Designing a minibinder for a fungal NECAP PHear domain-containing protein

The target is a fungal NECAP PHear domain-containing protein, with this sequence: MMNAVADDEFESVLWIARECYVYRLPPRTSSAGYKAAEWGDMEAFLWKGRLRILERGSENDPTNSTKCFIRLEDADTGELFANCPYTLDGKSVEPVLDSSRYYVIRVEDATTGQRAFLGMGFPERSDSFDFNVALQDWTKFSFTEFFIFSFCS

The starting binder is: DDEEEEFIIKMFKEQFDFLIEKYKAVKKLIKEYKDDEKIKKIAKKFFEILESMFESYVKRFKKEMDEYGSDEIKEILEEFEEEFEEAENQ

Modelled complex:
Amino acid sequence: MMNAVADDEFESVLWIARECYVYRLPPRTSSAGYKAAEWGDMEAFLWKGRLRILERGSENDPTNSTKCFIRLEDADTGELFANCPYTLDGKSVEPVLDSSRYYVIRVEDATTGQRAFLGMGFPERSDSFDFNVALQDWTKFSFTEFFIFSFCS
Amino acid sequence: DDEEEEFIIKMFKEQFDFLIEKYKAVKKLIKEYKDDEKIKKIAKKFFEILESMFESYVKRFKKEMDEYGSDEIKEILEEFEEEFEEAENQ
Repeated sequence: MMNAVADDEFESVLWIARECYVYRLPPRTSSAGYKAAEWGDMEAFLWKGRLRILERGSENDPTNSTKCFIRLEDADTGELFANCPYTLDGKSVEPVLDSSRYYVIRVEDATTGQRAFLGMGFPERSDSFDFNVALQDWTKFSFTEFFIFSFCS
Repeated sequence: DDEEEEFIIKMFKEQFDFLIEKYKAVKKLIKEYKDDEKIKKIAKKFFEILESMFESYVKRFKKEMDEYGSDEIKEILEEFEEEFEEAENQ
């Protein structure tokens, strides 16, 4: 397992969704964005499990910066299905054009660094909203720490 | 429904206000240290990040508000866009 936390690292859970659904993406048909309606029958999902947003940092990092990960995990065992490193620019998570409950996420293999795109959705709109809030909260914190380090040190 | 809409507006307003505040703070630093090449380089990185964050927030706000269909929300978004443009031009 390449996801073990190093001795000088800490990991915090920022948010949890009990249930999320994953879909295969068809070839992109428009530069404007993605439409969940093009993913087929929503009841025919590729995978179902839980989603956790994690913050990982190092006590030895003078910037006090952290990294944010969106982990898709088996609900019963916690086994990792997919990992989405989240970035300050927000580009690893893109909302779809035709729904407030669905996203395209950029997942990455921790060992090889290879990337893929998956459709992802929540059963309730409130879960989707809280997902955005958690990501925005980390983004504000991360930007603030980066600003302080850059201009106050 | 109206309460949920108000909560969503408040949340996004706080995020947009944060971006505008930070944009103005970086502009102020550039004016104070205009001959400092280190400050100019760092500030360029911050402007690129802030612009990307703003674009991301606009997309998410539009998605959240399309399901409510409120004309008030469209006016609010236009107001935020104007404020950000003003911050960029100062």

All structures and effects on binding here are a model's predictions, presumably sensible guesses, but not measurements.

Problem: What do F7I and F18D, both in the binder's first helix, do to the starting design?

Solution: The design comes out behind in the prediction and is dropped. Binder Phe7 originally lies against target Phe129, and Phe18 against target Lys140 and Phe143, but the mutant cannot be placed reliably. Putting a charge beside Phe143 may be costly, though the two mutations cannot be separated.

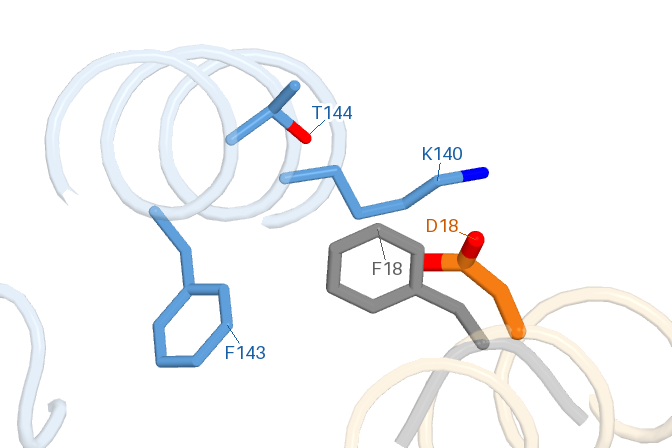
F18D, overlaid on the earlier pose near Lys140, Phe143 and Thr144, with the old side chain gray, the new one orange and target residues blue. Here and below, any dashes link polar atoms that lie close in one sampled model; the text follows the consensus of the predictions, so the two can differ.

Problem: How do I42N and S56N, in the second helix, compare with the start?

Solution: This pair comes out far ahead in the prediction and becomes the working design. Ile42 touches target Phe151; Asn42 keeps that contact and adds a hydrogen bond to the backbone of target Ser150. Asn56, like the serine, only grazes the loop around target Asp89. The new bond is a plausible contributor, but neither mutation is tested alone.

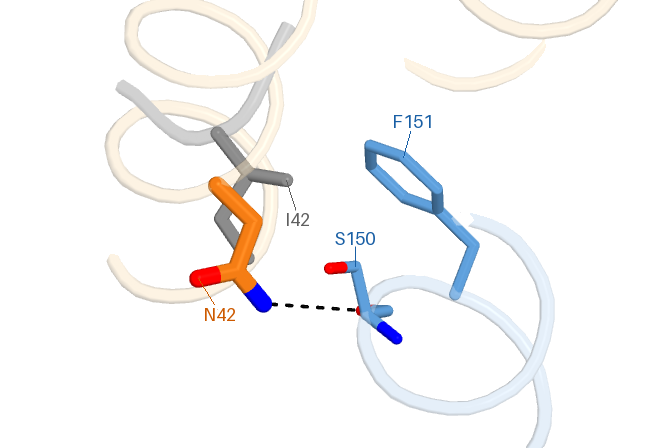
I42N beside target Ser150 and Phe151.

Problem: What follows from L50I and N56L in the second helix?

Solution: The prediction puts them behind, so the working design stands. Ile50 touches target Phe143 just as leucine does, and Leu56 settles against target Gly90 and Pro95. Elsewhere, binder Glu4 loses its salt bridge to target Arg125. Isoleucine's lower helix propensity or the loss of a polar group at 56 might matter, but the contacts give no clear answer.

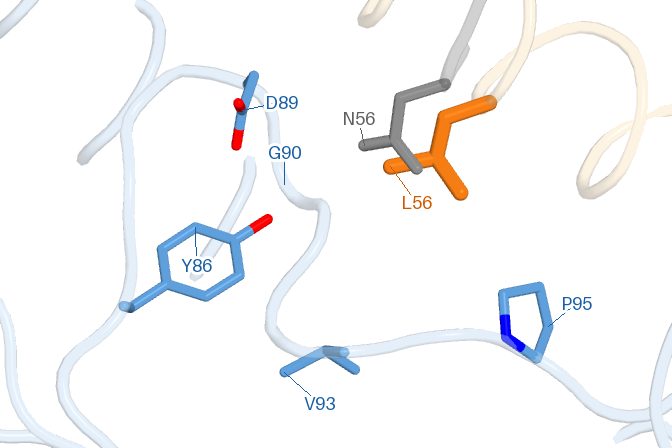
N56L near target Asp89, Gly90, Val93 and Pro95.

Problem: How does the first helix take L19F and V26T?

Solution: The design falls far behind in the prediction and is set aside. Leu19 only brushes target Phe143, while Val26 rests against target Phe147 and Phe151. The mutant has no dependable pose. A hydroxyl may suit those rings poorly, or the larger residue at 19 may disturb the fit.

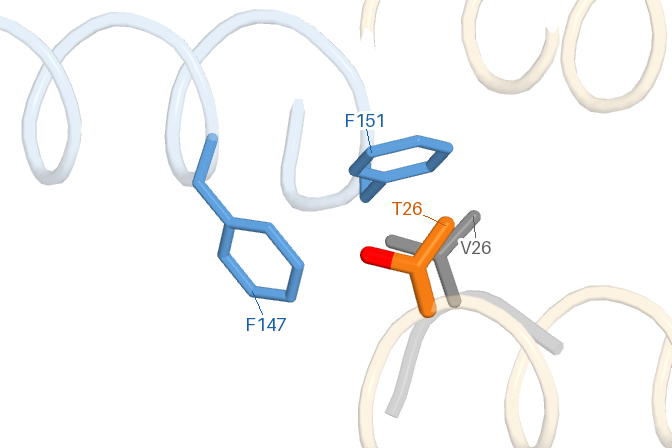
V26T beside target Phe147 and Phe151.

Problem: What does K22N do alone in the first helix?

Solution: It comes out behind in the prediction, and Lys22 stays. Both side chains touch target Phe143, but lysine's long carbon chain may cover the ring better. Farther away, binder Lys63 and Glu67 lose hydrogen bonds to target Leu97 and Ser100, suggesting a shift in the pose.

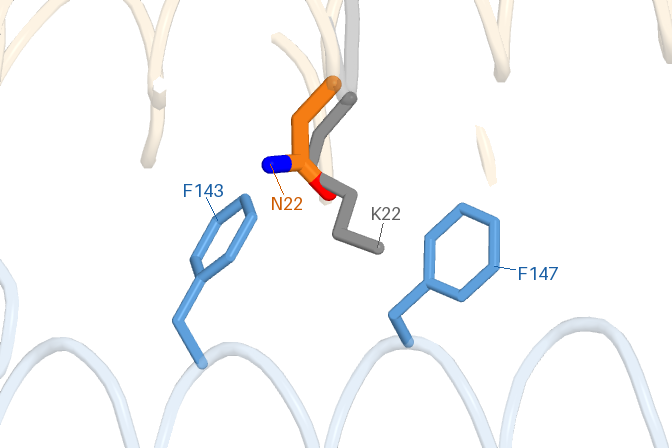
K22N near target Phe143 and Phe147.

Problem: And V26W, in the same helix?

Solution: The prediction leaves it far behind, so Val26 remains. Valine fits against target Phe147 and Phe151, whereas with tryptophan the model finds no trustworthy arrangement. The large ring probably lacks room, nonpolar though it mostly is.

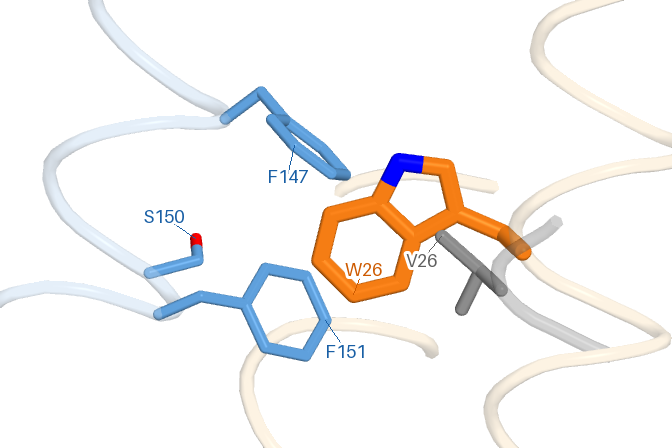
V26W near target Phe147, Ser150 and Phe151.

Problem: Where does R60Q, in the second helix, leave the design?

Solution: It comes out about level in the prediction and is not adopted. Arg60 hydrogen-bonds to target Asn132 and the backbone of Val93. Gln60 touches Asn132 and bonds to target Gln136 instead, so one set of polar contacts seems to replace another.

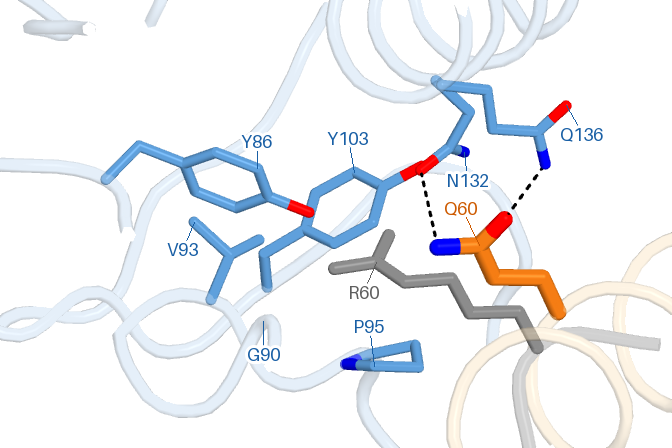
R60Q among target Val93, Asn132 and Gln136.

Problem: What happens with I8Q and L29A, toward opposite ends of the first helix?

Solution: Together they land far behind in the prediction and are discarded. Ile8 meets target Phe129 and Leu29 meets target Phe151, while the mutant's placement is uncertain. One mutation adds polarity and the other shortens a side chain, so either could weaken the nonpolar cover of these rings.

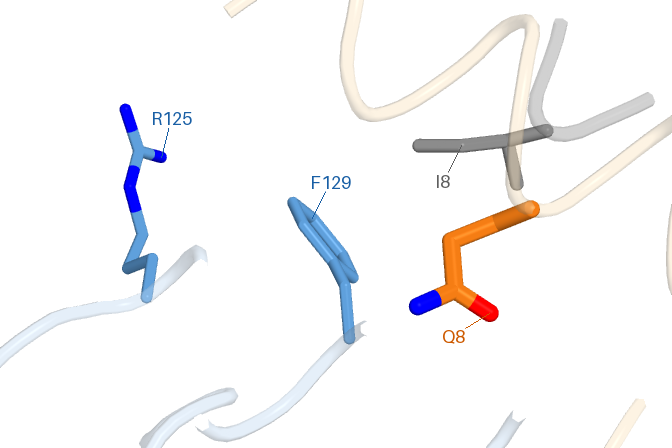
I8Q near target Arg125 and Phe129.

Problem: How does K63V, late in the second helix, fare?

Solution: It comes out ahead in the prediction and joins the working design. Lys63 hydrogen-bonds to the backbone of target Val96 and Leu97. Valine gives up those bonds and nestles against target Leu97, Ser99 and Ser100, while binder Ser52 gains a bond to the backbone of target Asp89. A compact side chain may let the helix sit better along the target's loops.

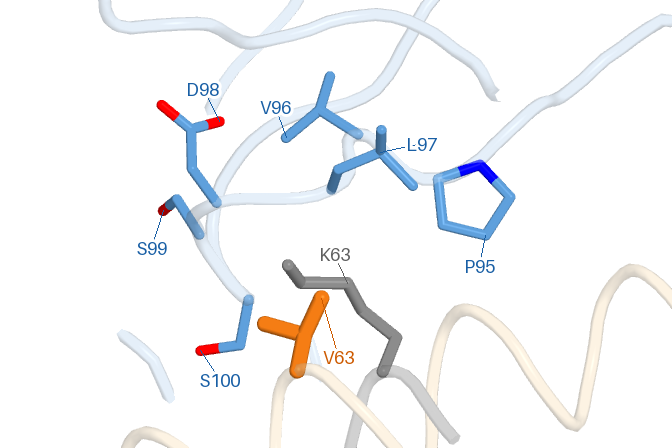
K63V beside the target loop from Pro95 to Ser100.

Problem: What comes of I8V and M11L in the first helix?

Solution: The pair moves ahead in the prediction, and both are kept. Val8 and Leu11 still touch target Phe129, though Leu11 lacks methionine's contact with target Val133. Both positions stay nonpolar, which suits the ring, but the contacts do not explain the gain.

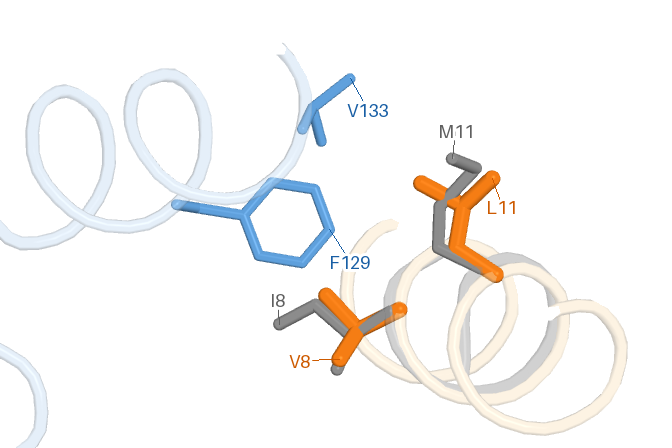
I8V and M11L near target Phe129 and Val133.

Problem: What about F46A and M53L in the second helix?

Solution: The prediction places this design ahead, and both mutations carry forward. Ala46 retains phenylalanine's contacts with target Phe143, Phe146 and Phe151 but loses Phe147 and Ser150. Leu53, like methionine, touches target Asp89 and Thr139. Binder Ala43 now reaches Phe151, so less bulk may allow a closer approach, though neither mutation can be credited separately.

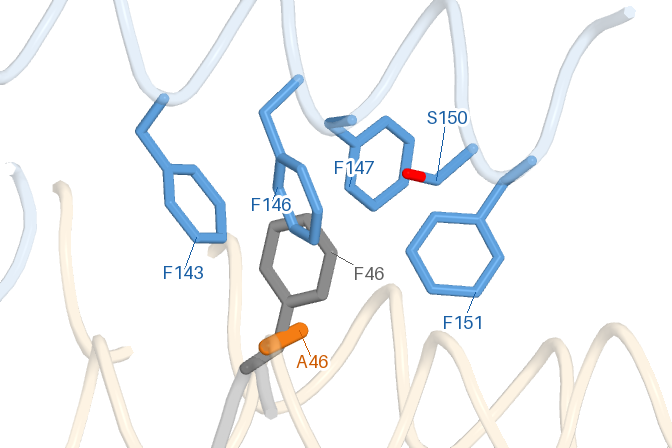
F46A among target Phe143, Phe146, Phe147, Ser150 and Phe151.

Problem: What does F7D do near the start of the first helix?

Solution: It comes out ahead in the prediction and enters the working design. By now Phe7 only skims target Phe129, whereas Asp7 rests against it. Binder Leu11 also gains contacts with target Val133 and Gln136. Aspartate is no natural partner for a ring, so the benefit may be indirect, through a reseating of the helix.

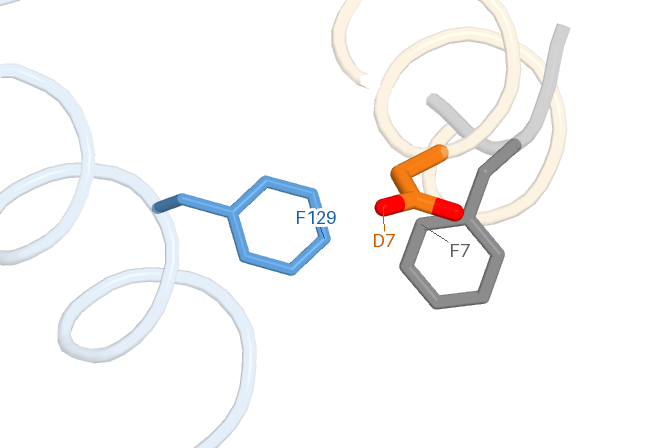
F7D beside target Phe129.

Problem: How do R60Y and E64M, a turn apart in the second helix, perform?

Solution: They finish behind in the prediction and are not kept. Arg60 at this stage hydrogen-bonds to target Tyr103, Ser128 and the backbone of Ser100, and Glu64 forms a salt bridge with target Arg125. Tyr60 and Met64 still touch this region but make none of those bonds. Binder Tyr68 also loses its bond to Arg125. This patch appears to prefer polar partners.

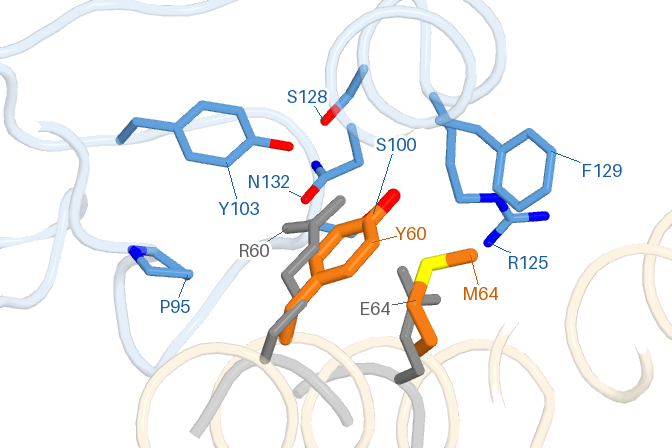
R60Y and E64M near target Ser100, Tyr103, Arg125 and Ser128.

Problem: Does K59R, in the second helix, change the outcome?

Solution: The prediction is essentially a tie, so Lys59 stays. Either positive side chain forms a salt bridge with target Glu94. Arginine avoids lysine's close approach to the like-charged target Arg28, with no evident benefit.

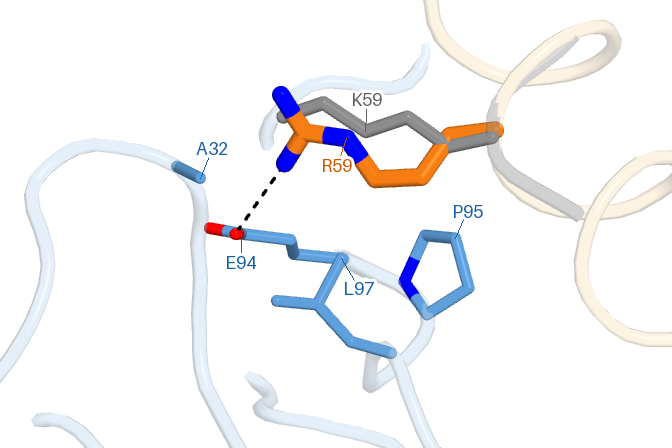
K59R near target Glu94, Pro95 and Leu97.

Problem: What is the effect of I39M and V63E in the second helix?

Solution: This design comes out behind in the prediction and is dropped. Met39 touches target Phe151 as isoleucine does. Glu63 gains hydrogen bonds to the backbone of target Ser99 and Ser100 but loses valine's contact with Leu97. That nonpolar contact may be worth more than the new bonds, although Met39 could share the responsibility.

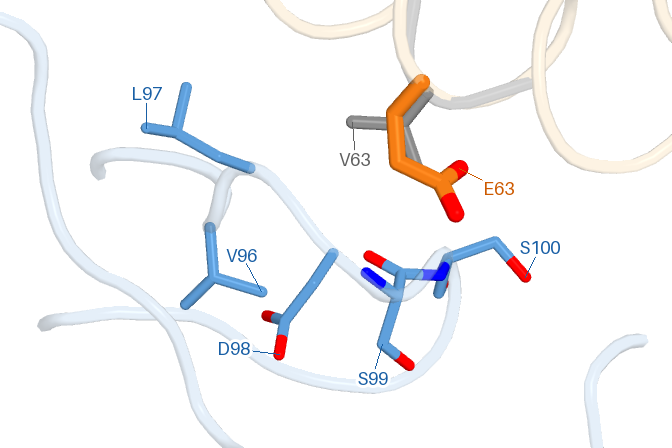
V63E beside target Leu97, Asp98, Ser99 and Ser100.

The best design overall carries F7D, I8V, M11L, I42N, F46A, M53L, S56N and K63V. It comes out far ahead of the start in the prediction, with a confidently modelled interface.

Its sequence is: DDEEEEDVIKLFKEQFDFLIEKYKAVKKLIKEYKDDEKIKKNAKKAFEILESLFENYVKRFKVEMDEYGSDEIKEILEEFEEEFEEAENQ

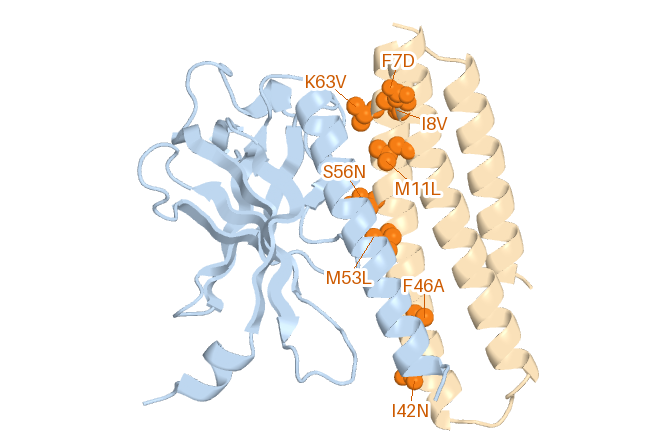
The final complex, with the target pale blue, the binder pale orange and side chains that differ from the start as orange spheres.

What, then, does this target want? The predictions favor modestly sized nonpolar side chains around its Phe143, Phe146, Phe147 and Phe151: binder Val26, Leu29, Ile39, Ala46, Ile49 and Leu50. Phe18 and the long chain of Lys22 add cover for Phe143, and Asn42 bonds to the target backbone at the edge. At the other end of this target helix, binder Val8 and Leu11 cover Phe129, and aspartate is preferred to phenylalanine at 7.

Elsewhere, the predictions favor compact Val63 against target Leu97, amid polar partners. Binder Gln15 bonds to target Gln136, Ser52 and Asn56 to the target backbone, and Lys59 pairs with target Glu94. Position 60 takes arginine, or in an earlier design glutamine, while binder Glu64, Glu67 and Tyr68 engage target Arg125.

They disfavor tryptophan at 26 and asparagine at 22. Less certainly, since the evidence comes from paired mutations, they argue against polar residues at 8, 18 and 26, alanine at 29, glutamate at 63, and trading away the polar bonds at 60 and 64.